# Shaping a minibinder against a deazaflavin-dependent oxidoreductase

Our target was a deazaflavin-dependent oxidoreductase from Actinomycetes, a member of the nitroreductase family. Its site combined a largely hydrophobic helical stretch near the N-terminus with neighbouring strands and loops bearing several basic side chains.

The target sequence: MFGSPLVGVVNRLFVGLLGAPVLGRFARRGLTRIRYVGRRSGRTVETPVGYRRAGDEIVINVLAPDKKVWWRNFTGDGGPITLLDVDGGRAGYAVAHRDARGRVEVRVRLG

The starting binder, 82 residues long: SEAELDEISELLEDLLDAVQEVQERGVDEMTKEELRQLLREADRVERAILRAIPNRAARRSIARNFRPFKRVLESYIRAAAQ

Computed backbone of the complex, before any changes:
Amino acid sequence: MFGSPLVGVVNRLFVGLLGAPVLGRFARRGLTRIRYVGRRSGRTVETPVGYRRAGDEIVINVLAPDKKVWWRNFTGDGGPITLLDVDGGRAGYAVAHRDARGRVEVRVRLG
Amino acid sequence: SEAELDEISELLEDLLDAVQEVQERGVDEMTKEELRQLLREADRVERAILRAIPNRAARRSIARNFRPFKRVLESYIRAAAQ
């Protein structure tokens, strides 16, 4: 998909909302946009997620994982990802893991 | 309040999930109704945030942030084949 106006306006909305006092409380853990290429679609996707640092990795706990598509791009052997708002923009490699209780973590090793 | 912030967080996550799906599938694969639902979700987030903010200037700033996003969705709705 060429020239995604949606990506631009989502980014503008996200930046504007991060500046709002009410949303500053959402960022108690880190908040970053992720960028990746959809495994099936081949399209570049950007979306905000919450994260935390765990040692040398970035950990994203996926809330309501059955309702979400993005983490499925990183199952199996995983895949490349960019964390746009971590350390000024970092490339990494993400692997999704679903535990026995159905909870999903995406762990990103930074390059 | 804490309950208001939890509500805003849930609605915002739902909105972002829907936007992510549009990006994955491509806007040309979305129906008018799916895009209208996305617009309704954006409105719900905006309203929830505005209820939580008493300052008039801050409320206007929030509305200004949502306007371009909603405008793009409206253009997609007009362009959608079905």
């Amino acid at each position: 998909m060429f020239g995604s106006p949606l990506v631009g306006v989502v980014n503008r909305l996200f930046v504007g909302l991060l500046g709002a006092p009410v949303l500053g409380r959402f960022a108690r853990r880190g908040l970053t946009r992720i960028r990746y290429v959809g495994r099936r679609s081949g399209r570049t996707v950007e979306t905000p997620v919450g994260y935390r640092r765990a040692g040398d990795e970035i950990v994203i706990n996926v809330l309501a994982p059955d309702k979400k598509v993005w983490w499925r791009n990183f199952t199996g052997d995983g895949g490349p990802i960019t964390l746009l708002d971590v350390d000024g923009g970092r490339a990494g490699y993400a692997v999704a893991h679903r535990d026995a209780r159905g909870r999903v973590e995406v762990r990103v090793r930074l390059g | 309040s804490e309950a208001e912030l939890d509500e805003i967080s849930e609605l915002l996550e739902d909105l972002l999930d829907a936007v992510q799906e549009v990006q994955e599938r491509g806007v040309d694969e979305m129906t008018k109704e799916e895009l209208r639902q996305l617009l309704r979700e954006a409105d719900r987030v905006e309203r929830a945030i505005l209820r939580a903010i008493p300052n008039r200037a801050a409320r206007r700033s929030i509305a200004r942030n949502f306007r371009p996003f909603k405008r793009v969705l409206e253009s997609y709705i007009r362009a959608a084949a079905q």

At the outset, the binder's first helix ran across the site, while its third lay against the target's hydrophobic helix. All structures and binding effects here were computed, and it would take experiments to confirm them. In each round, a script made substitutions in the best binder so far, which we will call the parent.

## 1. I53T

We began in a binder loop, where Ile53 only grazed target Val22. With I53T, the predicted effect was neutral, and the parent stayed. Threonine made no lasting target contact, while binder Glu13 picked up target Leu63. Presumably the isoleucine had contributed little in this pose.

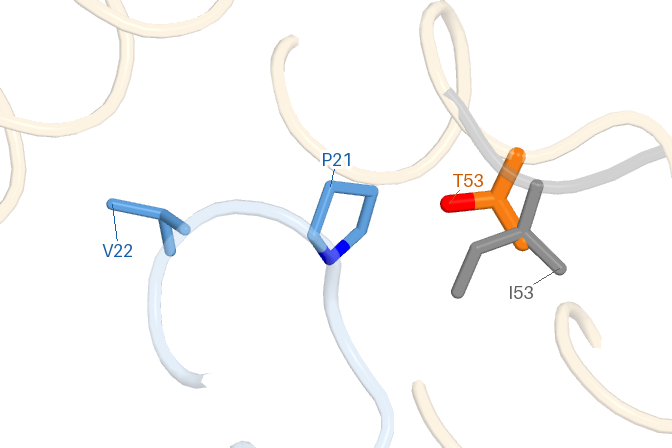
I53T near target Pro21 and Val22, with the old side chain gray, the new one orange and target residues blue. Each close-up shows one of several predicted models, with close polar atoms joined by dashes; some don't hold up in repeat predictions, and the text doesn't count them.

## 2. I8L+L16K+R25H

Next came I8L+L16K+R25H in the first helix. Binder Leu16 rested on target Pro48, while Ile8 brushed target Val22 and Leu23, and Arg25 brushed target Arg43. The modelled interface deteriorated sharply, and no reliable pose emerged. Putting a charged lysine into a hydrophobic contact was a plausible cause, though the substitutions were not separated.

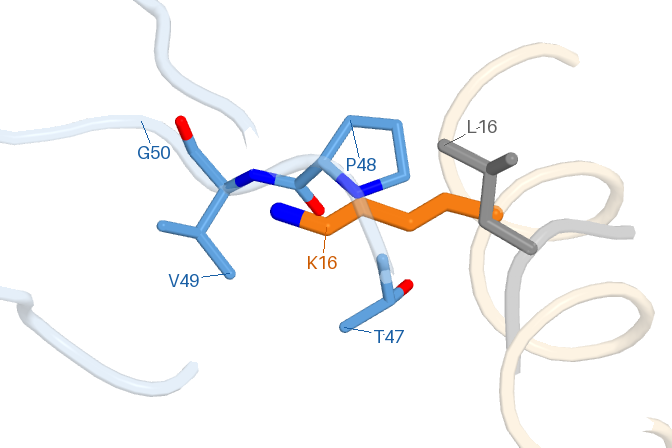
L16K laid onto the parent's pose, beside target Thr47, Pro48, Val49 and Gly50.

## 3. N65M

In the binder's third helix, Asn65 lay against target Gly16 and hydrogen-bonded to its backbone. The predicted effect of N65M was negative, and the binder could not be placed with confidence. Methionine's side chain cannot donate that hydrogen bond, which may explain the loss.

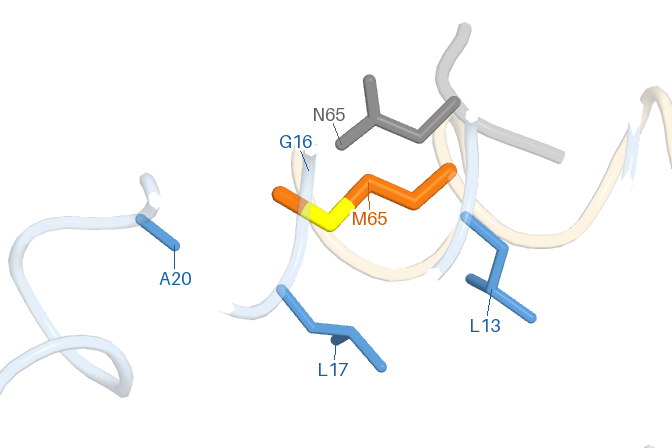
N65M with target Leu13, Gly16, Leu17 and Ala20.

## 4. Q20Y+N55D+N65H

Q20Y+N55D+N65H changed the same asparagine, along with binder Asn55, a loop residue without a regular partner, and binder Gln20, which hydrogen-bonded to target Tyr36 and touched Thr47 and Trp70. The modelled interface deteriorated. The pose was uncertain, so we could only suspect that disturbing the polar contacts of position 20 or 65 was responsible.

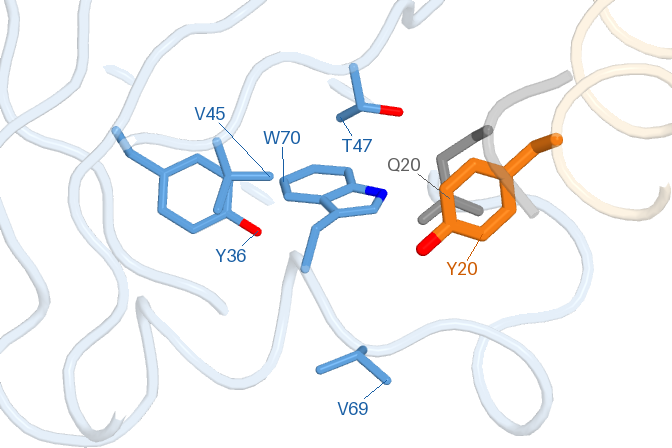
Q20Y among target Tyr36, Val45, Thr47 and Trp70.

## 5. L5F+Q20Y+Q23D

L5F+Q20Y+Q23D altered both ends of the first helix. Binder Leu5 touched target Val22, Gln20 still bonded to target Tyr36, and Gln23 met target Val45 and hydrogen-bonded to the backbone of target Glu46. The modelled interface improved greatly, and this design became the parent.

The binder shifted its pose. Its Phe5 nestled among target Phe26, Arg29, Gly30, Leu31 and Gly50. Its Tyr20 and Asp23 hydrogen-bonded to target Asn11 and Ser4, respectively, and both leaned on target Val7. Elsewhere, binder Asp6 gained a salt bridge to target Arg29, Ser9 a hydrogen bond to the target's Gly50 backbone, and Leu12 a contact with target Leu17. Some old contacts went, including the bond from binder Glu24 to target Tyr36.

The helix seemed to have found better anchors at both ends. Notice, though, that Q20Y had also appeared in the previous round, and no single substitution could take the credit here.

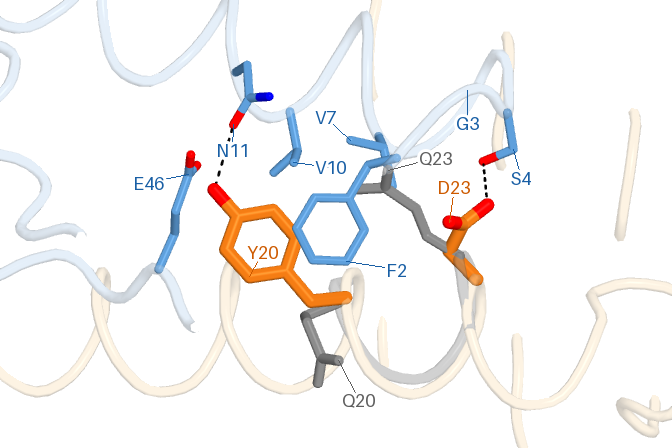
Q20Y and Q23D near target Ser4, Val7 and Asn11, with the old binder laid onto the new pose.

## 6. L12M

Binder Leu12 now sat against target Phe14 and Leu17. For L12M, the predicted effect was negative. Methionine kept both partners, so the contacts did not explain the difference. Perhaps its flexible chain was more costly to hold in place than branched leucine.

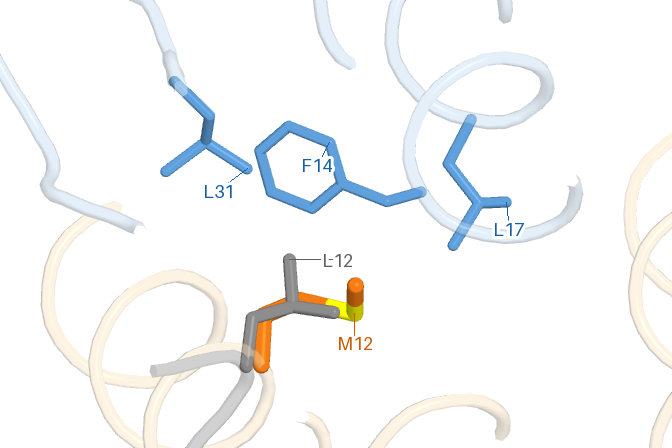
L12M beside target Phe14, Leu17 and Leu31.

## 7. S9V+V72F+Y76R

Before S9V+V72F+Y76R, binder Ser9 bonded to the target's Gly50 backbone, Val72 touched target Leu6 and Val9, and Tyr76 touched target Leu6. The modelled interface held about level, so the parent was retained.

The new Val9 met target Val49 and Leu63, Phe72 added target Pro5, and Arg76 found no stable partner. Binder Val22 gained a contact, while binder Phe5 and Leu12 lost some packing. Gains and losses may have cancelled.

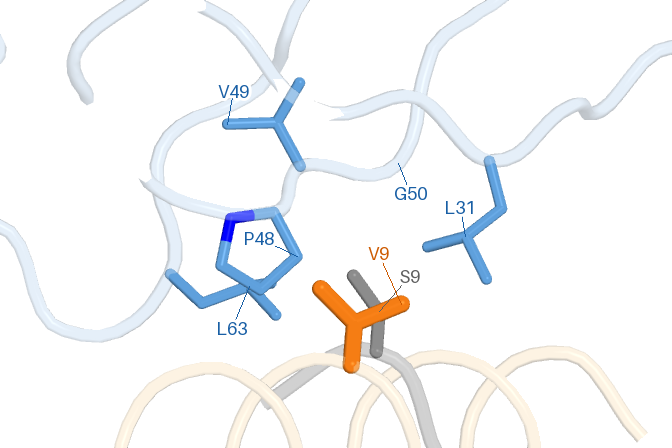
S9V with target Pro48, Val49, Gly50 and Leu63.

## 8. D6E

D6E lengthened binder Asp6, which formed a salt bridge with target Arg29 and touched Leu63. The modelled interface deteriorated. Glutamate scarcely met either partner, and binder Ser9 lost its bond to target Gly50. With the charge unchanged, the likely problem was that an extra methylene did not fit the spacing.

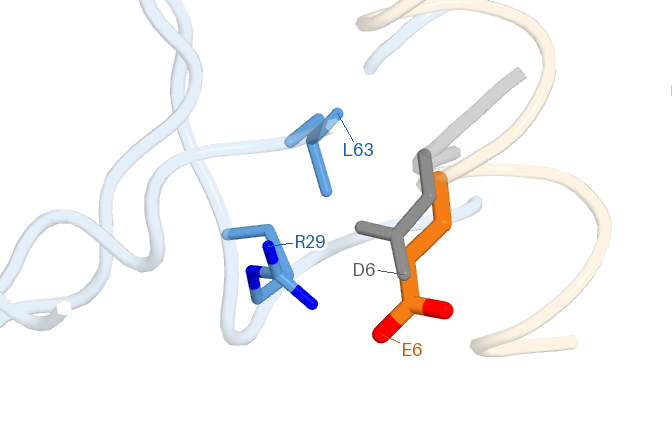
D6E beside target Arg29 and Leu63.

## 9. D17V

Further along the helix, binder Asp17 hydrogen-bonded to target Thr47. The predicted effect of D17V was strongly negative. Valine held no persistent contact, binder Phe5 lost target Gly30 and Gly50, and binder Ser9 lost its hydrogen bond. Such distant losses suggested that the aspartate helped position the whole helix along the target's strand.

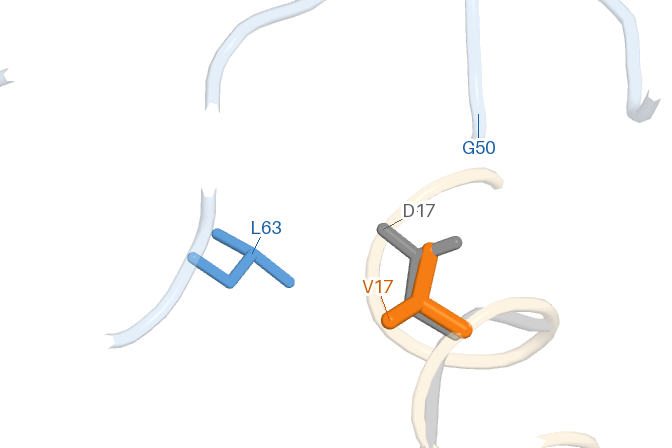
D17V with target Gly50 and Leu63, the old binder laid onto the new pose.

## 10. L12M+A52V+V72F

L12M+A52V+V72F revisited binder Leu12, on target Phe14 and Leu17, and binder Val72, on target Leu6 and Val9. It also changed second-helix Ala52, whose backbone hydrogen-bonded to target Arg25. Here the modelled interface deteriorated markedly.

Met12 kept its partners and Phe72 added target Pro5, but Val52 lost the bond and merely skimmed target Val22. Binder Ser9 and Asp17 lost their hydrogen bonds too. Since L12M alone had been unfavorable, it probably contributed, and the bulkier residue at 52 may have added strain.

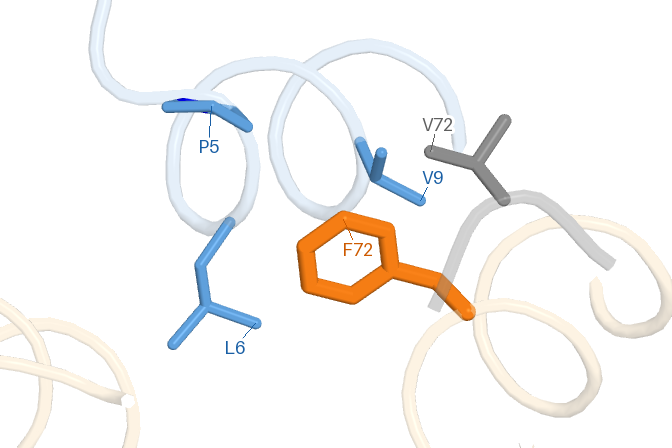
V72F against target Pro5, Leu6 and Val9.

## 11. L12K+I62V+V72M

The same hydrophobic contacts at binder positions 12 and 72 were involved in L12K+I62V+V72M, together with Ile62, which lightly touched target Leu17 and Ala20. The predicted effect was heavily negative, with no dependable pose. Burying lysine against target Phe14 and Leu17 seemed the likeliest penalty, although it was not tested alone.

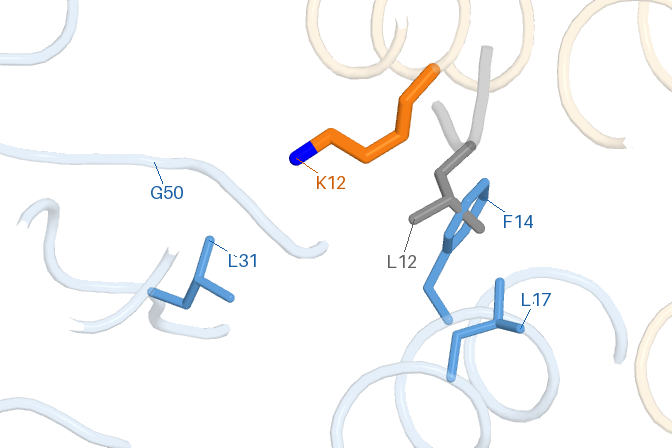
L12K among target Phe14, Leu17, Leu31 and Gly50.

## 12. V19F+F66V+P68V

V19F+F66V+P68V took us to the residues facing the target's N-terminal helix. Binder Val19 fitted against target Leu6, Val7 and Val10, Phe66 covered target Leu13 and Leu17, and Pro68 just reached target Val9. The modelled interface deteriorated severely, leaving the binder's placement unresolved. Crowding at 19, a cavity at 66, or both could have spoiled the fit.

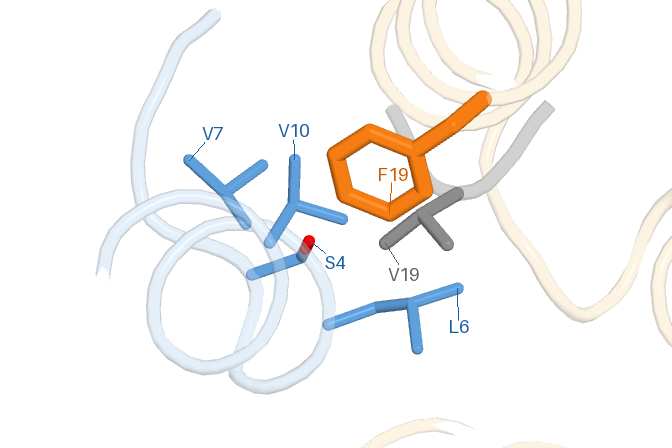
V19F near target Ser4, Leu6, Val7 and Val10.

## 13. N65Q

In this parent, binder Asn65 rested on target Gly16 and Leu17. N65Q left the modelled interface essentially unchanged and was not carried forward. Glutamine touched the same residues, suggesting that this spot had room for a slightly longer amide.

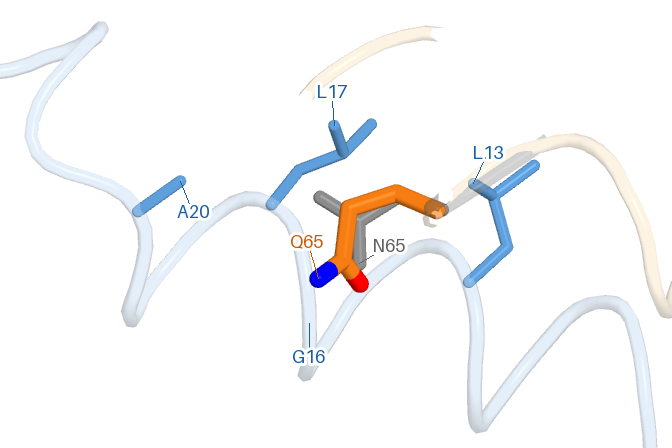
N65Q beside target Leu13, Gly16, Leu17 and Ala20.

## 14. L16I

Binder Leu16 spanned two parts of the target, touching helical Val10 and Phe14 as well as Pro48 in the strand. L16I had a negative predicted effect. Isoleucine no longer reached target Val10, while binder Glu13 lost target Pro48 and Asp17 lost its bond to target Thr47. Moving the branch closer to the backbone apparently gave a poorer shape for bridging the gap.

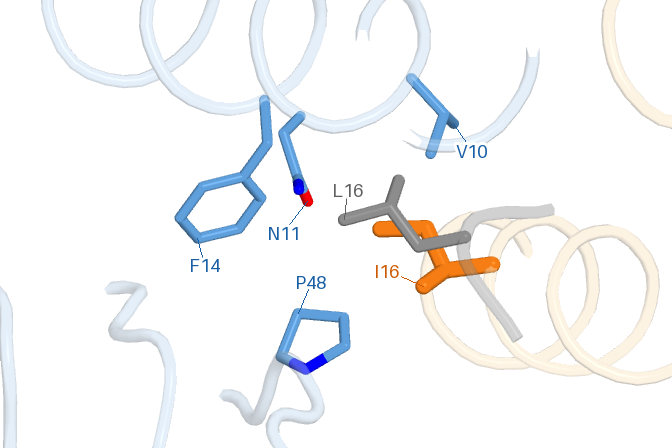
L16I with target Val10, Asn11, Phe14 and Pro48.

## 15. V19Y+A58M+Y76V

With V19Y+A58M+Y76V we returned to binder Val19 and its target partners Leu6, Val7 and Val10. Binder Ala58 had no consistent contact, and Tyr76 lay on target Leu6. The predicted effect was strongly negative, and no convincing pose was found. Both designs with an aromatic residue at 19 had now fared badly, hinting at limited space, though each also shrank an aromatic residue in the third helix.

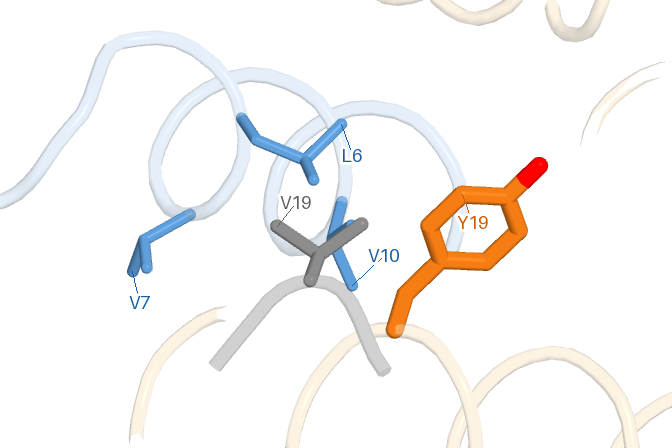
V19Y against target Leu6, Val7 and Val10.

## 16. F5L

F5L restored the original leucine where binder Phe5 contacted target Phe26, Arg29, Gly30, Leu31 and Gly50. The modelled interface deteriorated substantially. Leucine retained only Phe26, and the binder lost its Asp6 salt bridge and Asp17 hydrogen bond. New contacts from binder Ile49 and Ile53 to target Leu23 did not compensate.

This reversal isolated one substitution from round 5 and showed that the parent's predicted advantage depended on Phe5. Its broad ring probably seated the helix in a way that leucine could not.

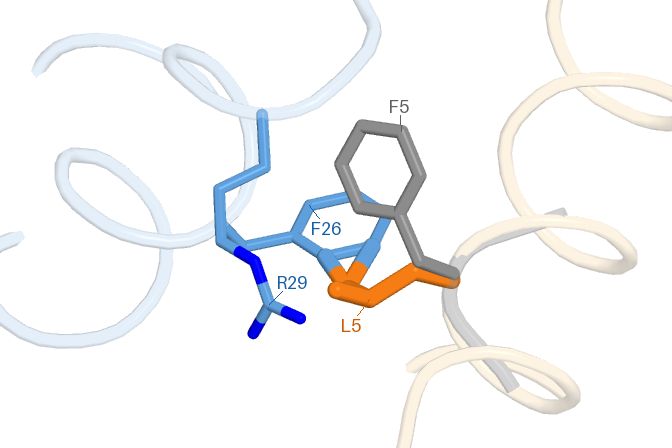
F5L near target Phe26 and Arg29, with the old binder laid onto the new pose.

## 17. E13Q

E13Q removed the charge from binder Glu13, which touched target Pro48 and formed a salt bridge with Lys68. The predicted effect was strongly positive, giving us a new parent.

Gln13 stayed against target Pro48 and hydrogen-bonded to its backbone. Binder Glu10 took over the salt bridge to target Lys68, although Leu12 lost target Leu17. Unlike charged glutamate, glutamine can donate a hydrogen bond to a backbone carbonyl, so the binder likely benefited from adding that bond while keeping the lysine paired.

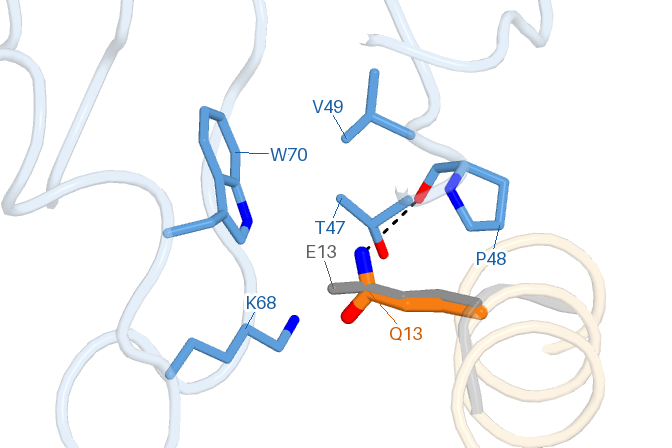
E13Q among target Thr47, Pro48, Val49, Lys68 and Trp70.

## What this target wants from a binder

The best design carried L5F+E13Q+Q20Y+Q23D. Its modelled interface was confidently predicted and had improved greatly over the start.

Its sequence: SEAEFDEISELLQDLLDAVYEVDERGVDEMTKEELRQLLREADRVERAILRAIPNRAARRSIARNFRPFKRVLESYIRAAAQ

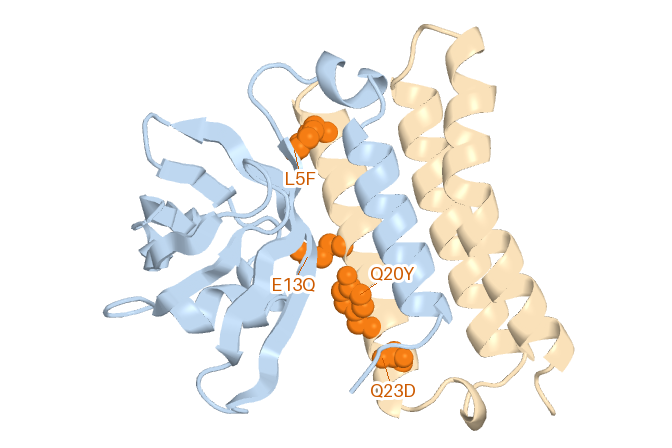
The whole final complex, with the target pale blue, the binder pale orange and side chains that differ from the start as orange spheres.

So what should we take away? The predictions favored a first helix anchored by phenylalanine at position 5, beside target Phe26 and Leu31. At its other end, Tyr20 and Asp23 supplied hydrogen bonds to target Asn11 and Ser4, though their separate contributions remained unknown. Between these ends, the target's hydrophobic helix was best matched by binder leucines at 12 and 16 and, less certainly, a compact valine at 19. Binder Phe66, Phe69, Val72 and Tyr76 extended that cover from the third helix.

For polar contacts, the predictions favored a short acid at binder position 6 for target Arg29, an amide at 13 for the target's Pro48 backbone, and aspartate at 17 for target Thr47, with binder Glu10 pairing with target Lys68.

They argued against shrinking binder Phe5 or making position 17 hydrophobic and, from combined substitutions only, against lysine at 12 or 16 and aromatic rings at 19. Even the conservative D6E, L12M and L16I had negative predicted effects, so the models favored matching each side chain's length and branching to this site as well as its chemistry.